# Shaping a minibinder against a flavodoxin-like protein

The target is a flavodoxin-like domain-containing protein from a Candidatus Lokiarchaeota archaeon, possibly one domain of a longer chain.

Target sequence: MSKAIIIYNTRSGNTKLLAEKIMKRFEDLGTSVEIYRDKKFKSIDSIKSFDIIGLGSPTHAGQMARTFKKFLKKVNQLNLQGKKLIVFGTGADPKSPPKICNDIKEMVSPTGLQVIAEIGCVTKPTDDINKEIENSIQKDMF

Starting binder, with 93 residues in three helices: MSEEERREELEERVDDVSEKIEEYAEKFEYPAIDVKKDPERKAELKRRSLKVFFEGLAIAESEGISPEEKERRLKVLKDEAKSLKEQLEELLQ

This is the structural model for those sequences.
Amino acid sequence: MSKAIIIYNTRSGNTKLLAEKIMKRFEDLGTSVEIYRDKKFKSIDSIKSFDIIGLGSPTHAGQMARTFKKFLKKVNQLNLQGKKLIVFGTGADPKSPPKICNDIKEMVSPTGLQVIAEIGCVTKPTDDINKEIENSIQKDMF
Amino acid sequence: MSEEERREELEERVDDVSEKIEEYAEKFEYPAIDVKKDPERKAELKRRSLKVFFEGLAIAESEGISPEEKERRLKVLKDEAKSLKEQLEELLQ
């Protein structure tokens, strides 16, 4: 049975809300899931015990949250070959969520993670994002 | 407390101040703070907020500034970012 972990940074709460919606999707699929804010997650090596890793950040002025970049630099030193990656992010500009997803993927590419979903949301996630999450995260992917 | 633990604590304080600058600056982008009545004033505040935001990133990411000096400089920028956010909020009333 697959285990998922979601680790996120947030400033205004939008990325936290998106992370919680993704967590709800895993719960609905019957998949074990844990969720942490990056500053509360100190045991970097414990990521290796999970099969699916979710990573998400807010964006402002084209920039990932700075402390999340520091967190990702620790993650990118791990060997995570064979594990699955979900990237997600929020921003006010329509170009920002795709950019943040790409930036996260690039930063952790040395790990060997296989990207299975990218979920971007402009501003506050509402119930409209639920269908995108459902389409992006399906049981047969893991 | 070891020297490594002391340095980590200082770096956490720098990160906390830097995060506040980012949080205050982010207020300028969300629709709940969309002011139509004085667009020139809003644009001016936004320009100043962006300047503070990028100055804060540069200081926080610098390798040539001690954590103590980073914290000192970032606290000044945090106060400015907060003041800019408050000025924007006054336009909403």
């Amino acid at each position: 049975m697959s285990k998922a972990i979601i680790i996120y940074n947030t400033r205004s709460g939008n990325t936290k809300l998106l992370a919680e919606k993704i967590m709800k999707r895993f719960e609905d699929l019957g998949t074990s899931v844990e969720i942490y804010r990056d500053k509360k997650f100190k045991s970097i090596d414990s990521i290796k015990s999970f099969d699916i890793i979710g990573l998400g950040s807010p964006t402002h002025a084209g920039q990932m949250a700075r402390t999340f970049k520091k967190f990702l630099k620790k993650v990118n030193q791990l060997n995570l070959q064979g594990k699955k990656l979900i990237v997600f992010g929020t921003g006010a500009d329509p170009k920002s969520p795709p950019k943040i997803c790409n930036d996260i993927k690039e930063m952790v590419s040395p790990t060997g993670l296989q990207v299975i979903a990218e979920i971007g949301c402009v501003t506050k996630p509402t119930d409209d994002i639920n269908k995108e999450i459902e389409n992006s995260i399906q049981k047969d992917m893991f | 407390m070891s020297e490594e633990e002391r340095r980590e604590e200082l770096e956490e304080r720098v990160d906390d101040v830097s995060e506040k600058i980012e949080e205050y600056a982010e207020k300028f982008e969300y629709p709940a703070i969309d002011v139509k009545k004085d667009p020139e004033r809003k644009a001016e505040l936004k320009r100043r907020s962006l300047k503070v935001f990028f100055e804060g990133l540069a200081i926080a990411e610098s390798e040539g500034i001690s954590p103590e000096e980073k914290e000192r400089r970032l606290k000044v920028l945090k106060d400015e970012a907060k003041s800019l956010k408050e000025q924007l909020e006054e336009l909403l009333q």

The site combines the target's positively charged R11, K39, R66 and K70 with a loop carrying H60, A61 and Q63. Binder helices 1 and 2 face this surface. All structures and binding effects here come from computation, not measurement.

Each mutant is made from, and compared with, the best design so far, called the current lead. Residues below belong to the binder unless marked as the target's.

## Around the target's S12 and H60 loops

Y30->F, in helix 1, is computed to be neutral, and the starting design remains the current lead. Tyrosine only grazes target S12 and N14, while phenylalanine rests against that serine. The hydroxyl seems to contribute little in this setting.

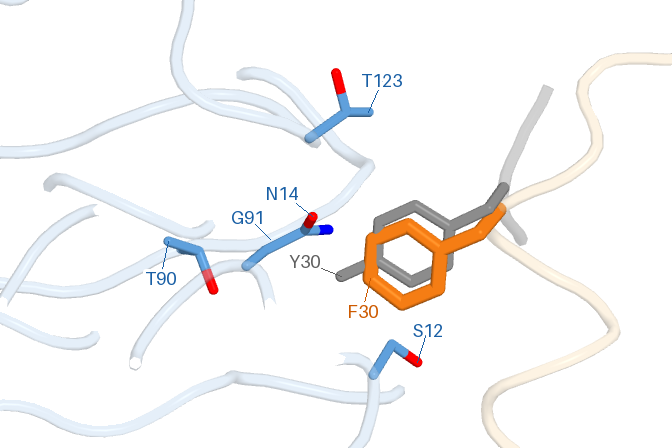
Y30->F near target S12, N14 and T123, with the old side chain gray, the new one orange and target residues blue. In every panel, a dashed line is a polar contact in that particular model; the description keeps to bonds found in a majority of the models.

With F54->M in helix 2, the modelled interaction gets weaker. The ring lies against target A61 and Q63, whereas methionine finds no lasting contact, and neighboring F53 also loses target Q63. A flat, rigid side chain probably covers this loop better than a flexible one.

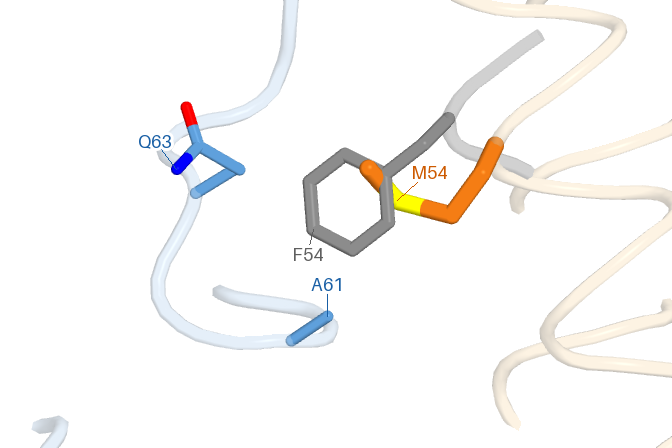
F54->M beside target A61 and Q63.

A25->E, in helix 1, is strongly disfavored by the calculation. Alanine just brushes target H60, and the mutant cannot be placed reliably on the target. There may be too little room here for a longer, charged side chain.

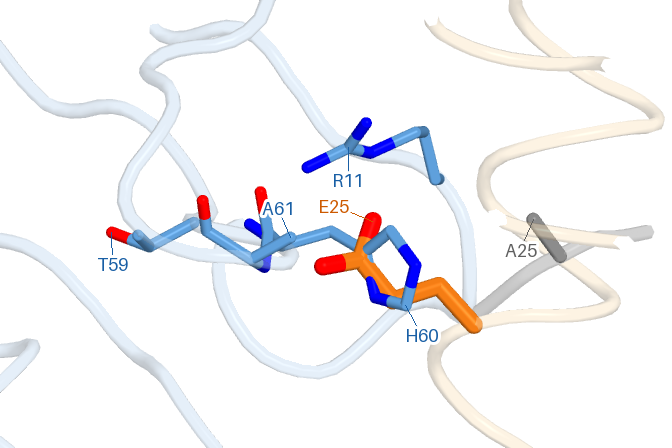
A25->E overlaid on the earlier pose, near target R11, H60 and A61.

## Between target H60 and K70

D15->F, also in helix 1, is computed to be highly unfavorable. Aspartate forms salt bridges with target R66 and K70 and touches target T67. Phenylalanine cannot pair with those charges, which may explain why no dependable binding pose emerges.

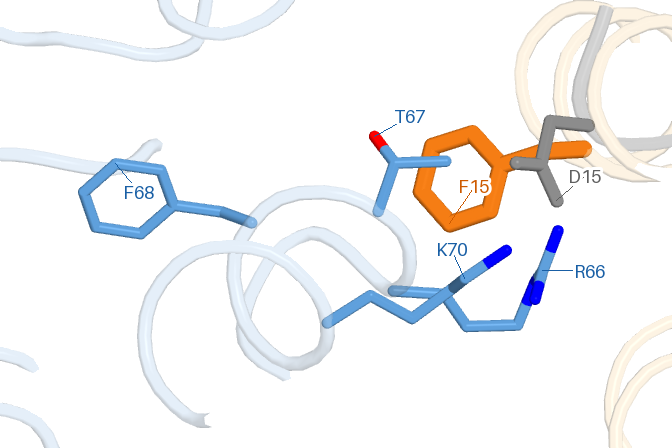
D15->F overlaid on the earlier pose, near target R66, T67 and K70.

F53->E, in helix 2, makes the modelled interaction much weaker. The ring spans target H60, A61 and Q63, but glutamate keeps only the histidine, to which it hydrogen-bonds. E29 also loses its hydrogen bonds to this loop. New helix 1 contacts with target R11 and H60 apparently cannot make up for these losses.

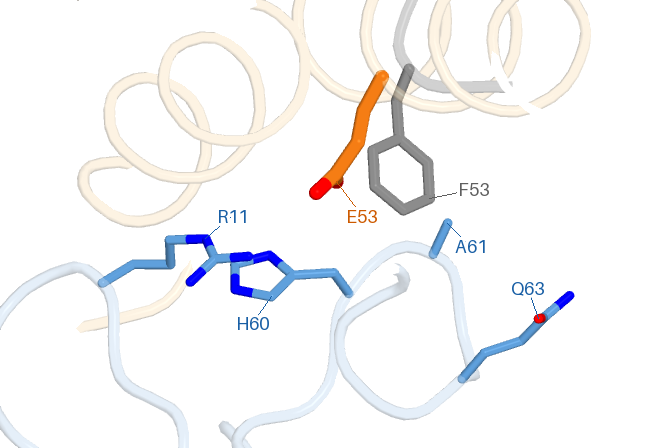
F53->E among target R11, H60, A61 and Q63.

Together, S18->F and I33->A in helix 1 are favored by the calculation, and this mutant becomes the current lead. Position 18 trades a hydrogen bond to target R66 for packing against it, while position 33 has no stable target contact either way. The backbone of A60 gains a hydrogen bond to the same arginine, although L57 loses contact with it and E19 leaves target T67. Aromatic rings pack well against arginine, making F18 a plausible cause, but neither replacement is tested alone.

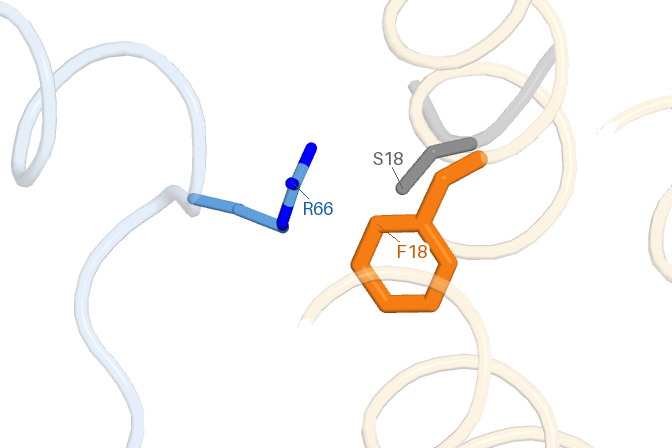
S18->F beside target R66.

## The binding face and its supporting helices

I21->M and D34->E in helix 1, combined with S49->F and V52->A in helix 2, leave the modelled interaction about the same and are not kept. None of these positions engages the target before or after. Elsewhere, E22 and E26 shift their packing from target R11 to target H60, perhaps an even exchange.

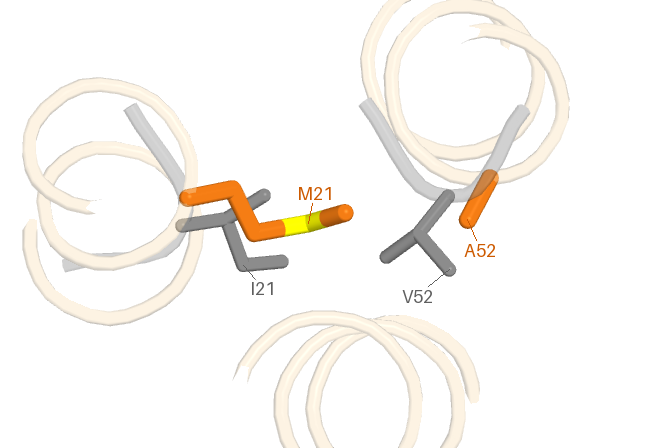
I21->M and V52->A, with no target residue close enough to draw.

The calculation is similarly indifferent to S49->F paired with the loop replacement S66->P, so the current lead stays. Neither position holds a target contact. E26 gains hydrogen bonds to target S12 and H60, while E29 loses its bond to that histidine and F53 leaves target Q63.

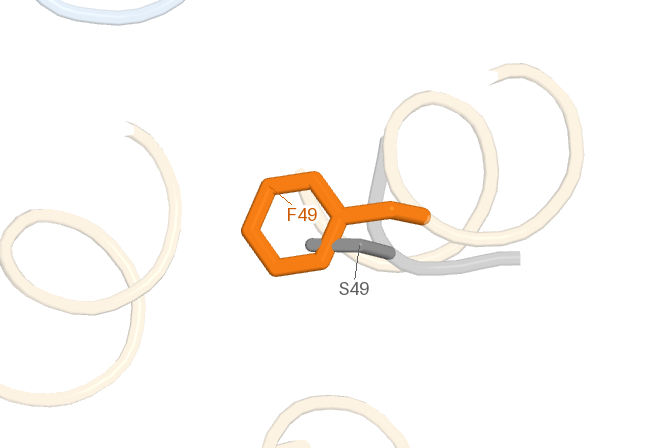
S49->F, with no target residue within drawing range.

The combination D15->E, Y30->N, L50->F and E61->Q is computed to be very unfavorable. In the current lead, D15 pairs with target R66 and K70, Y30 meets target N14 and T123, L50 skims target H60 and A61, and E61 pairs with target K69. The mutant has no trustworthy pose. A longer acid, a lost ring, added bulk or a lost charge could each contribute.

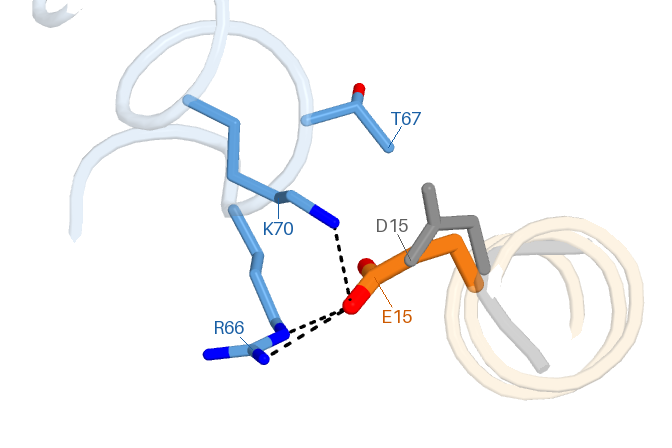
D15->E near target R66, T67 and K70.

A60->M, in helix 2, is disfavored by the calculation. Alanine nestles against target R66 and hydrogen-bonds to it through the backbone. Methionine makes only glancing contact, and the salt bridges from D15 to target R66 and from E61 to target K69 disappear. A small side chain probably lets the arginine approach the helix.

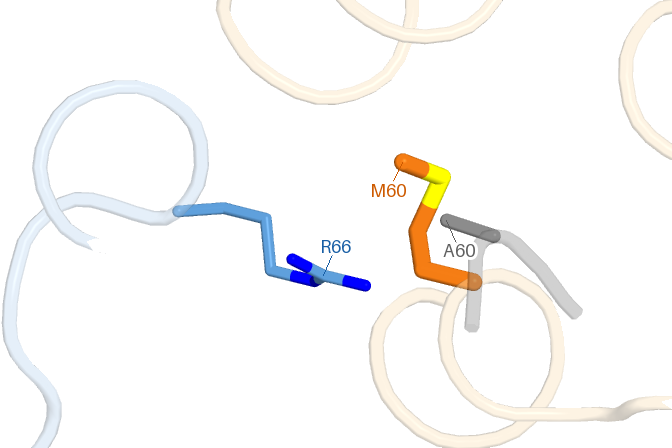
A60->M beside target R66.

With L88->A in helix 3, the modelled interaction gets stronger, and the mutant takes over as the current lead. Neither leucine nor alanine makes a persistent target contact here, and elsewhere E26 stops packing against target R11. The contacts do not explain the gain.

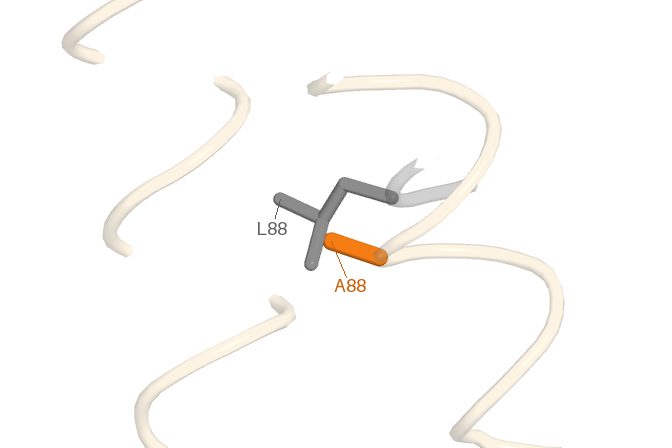
L88->A, with no target residue near enough to show.

## Across the site, from target R11 to R66

F18->H, Y30->F, F54->Y and E61->Q are, as a group, heavily disfavored by the calculation. H18 stays against target R66 and adds a hydrogen bond, and Q61 moves from light contact to packing on that arginine, but A60 loses its backbone bond to it. Y54 hydrogen-bonds to the backbone of target A61 while giving up target Q63.

Y30, which by now bonds to target N14 and lies against target A92 and T123, becomes a ring that merely grazes target A92. A replacement that is neutral in the starting design may thus matter in a later one, though its share cannot be separated here.

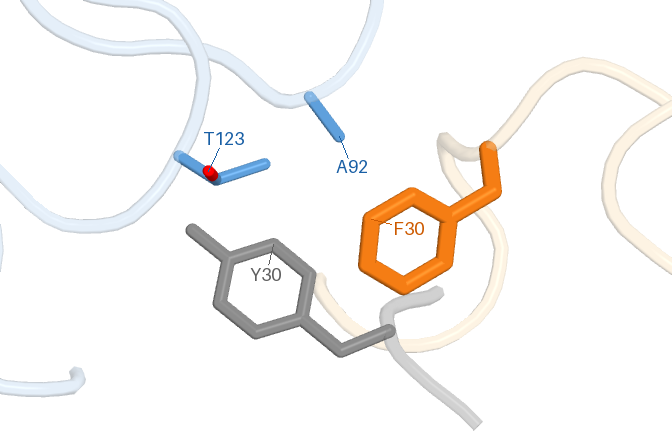
Y30->F near target A92 and T123, with the old binder overlaid on the new pose.

Introducing E22->Q, A25->E, E29->K and A60->P makes the modelled interaction far weaker, leaving no reliable pose. In the current lead, E22 forms a salt bridge with target R11, A25 and E29 contact target H60, and A60 holds target R66. The mutant removes one charge, reverses another and puts proline in a helix. A25->E, already strongly disfavored alone, might be enough to explain the result.

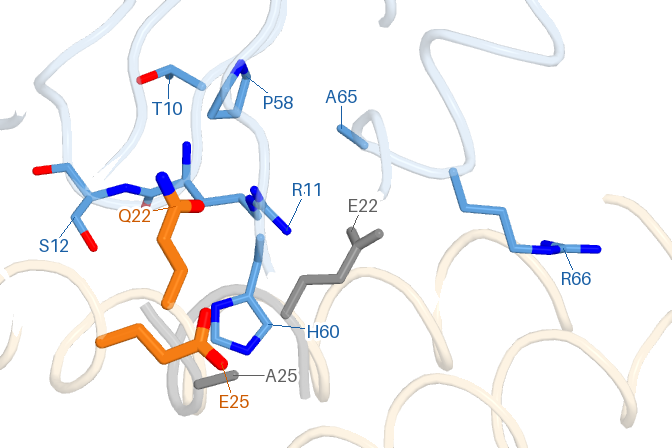
E22->Q and A25->E overlaid on the earlier pose, near target R11, H60 and R66.

P31->A, K46->M, I59->V and E89->K, spread over all three helices, are computed to be favorable and are carried into the current lead. None makes a sustained target contact in either form. Elsewhere, E26 gains a hydrogen bond to target H60 and E29 to the backbone of target A61, and L50 settles against that alanine, while L57 leaves target Q63. Removing a proline may help helix 1 sit against the loop, but no single replacement can take the credit.

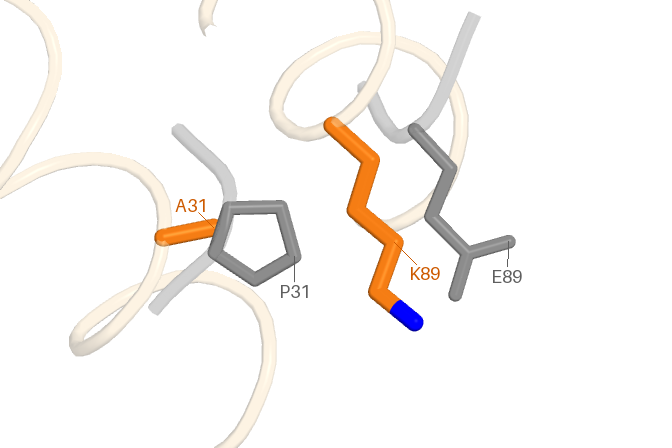
P31->A and E89->K, with no target residue close enough to draw.

For F18->R, the computed effect is sharply unfavorable. Both side chains lie against target R66, but arginine brings a positive charge next to another, so repulsion is a likely cause. E19 also loses its salt bridge with target R11.

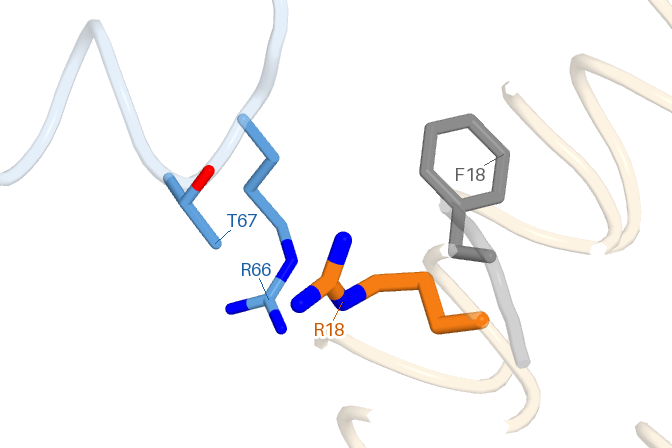
F18->R beside target R66 and T67.

With E22->S in helix 1, the modelled interaction gets much weaker. Glutamate pairs with target R11, leans on target H60 and hydrogen-bonds to the backbone of target R66. Serine retains only packing against target R11, and E19 loses its salt bridge there too. Serine seems to lack both the reach and the charge to link these parts of the site.

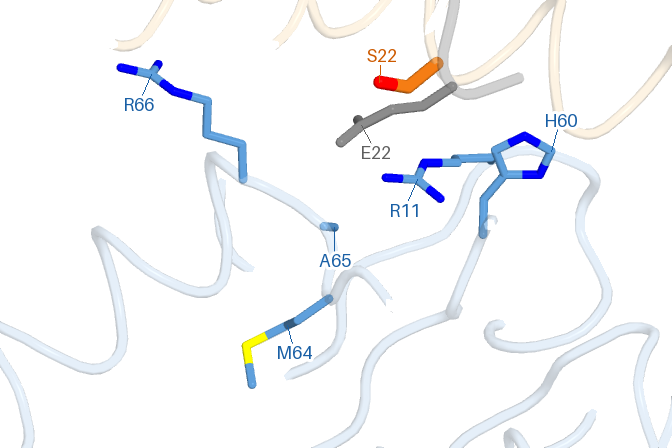
E22->S among target R11, H60 and R66.

## The interface as a whole

The best design carries S18->F, P31->A, I33->A, K46->M, I59->V, L88->A and E89->K. Its interface is confidently predicted, and its modelled interaction is far stronger than that of the starting design.

Final sequence: MSEEERREELEERVDDVFEKIEEYAEKFEYAAADVKKDPERKAELMRRSLKVFFEGLAVAESEGISPEEKERRLKVLKDEAKSLKEQAKELLQ

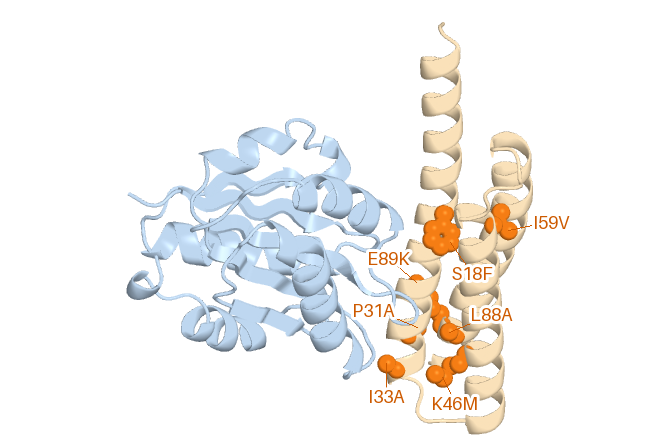
The final complex, with the target pale blue, the binder pale orange and side chains that differ from the start as orange spheres.

The predictions favor an acidic helix 1, with D15 facing target R66 and K70, E19 and E22 facing target R11, and E26 and E29 hydrogen-bonding to the target's H60 loop. They favor phenylalanines at 53 and 54 over target A61 and Q63, and probably at 18 against target R66. Y30 ends up covering target N14, A92 and T123, though the value of its hydroxyl is uncertain.

Positions 25 and 60 appear best kept small. The calculation argues against removing the acids at 15 or 22, giving up the rings at 53 or 54, or placing positive charge beside target R66. It also rewards some replacements outside the interface, where most of the retained changes lie.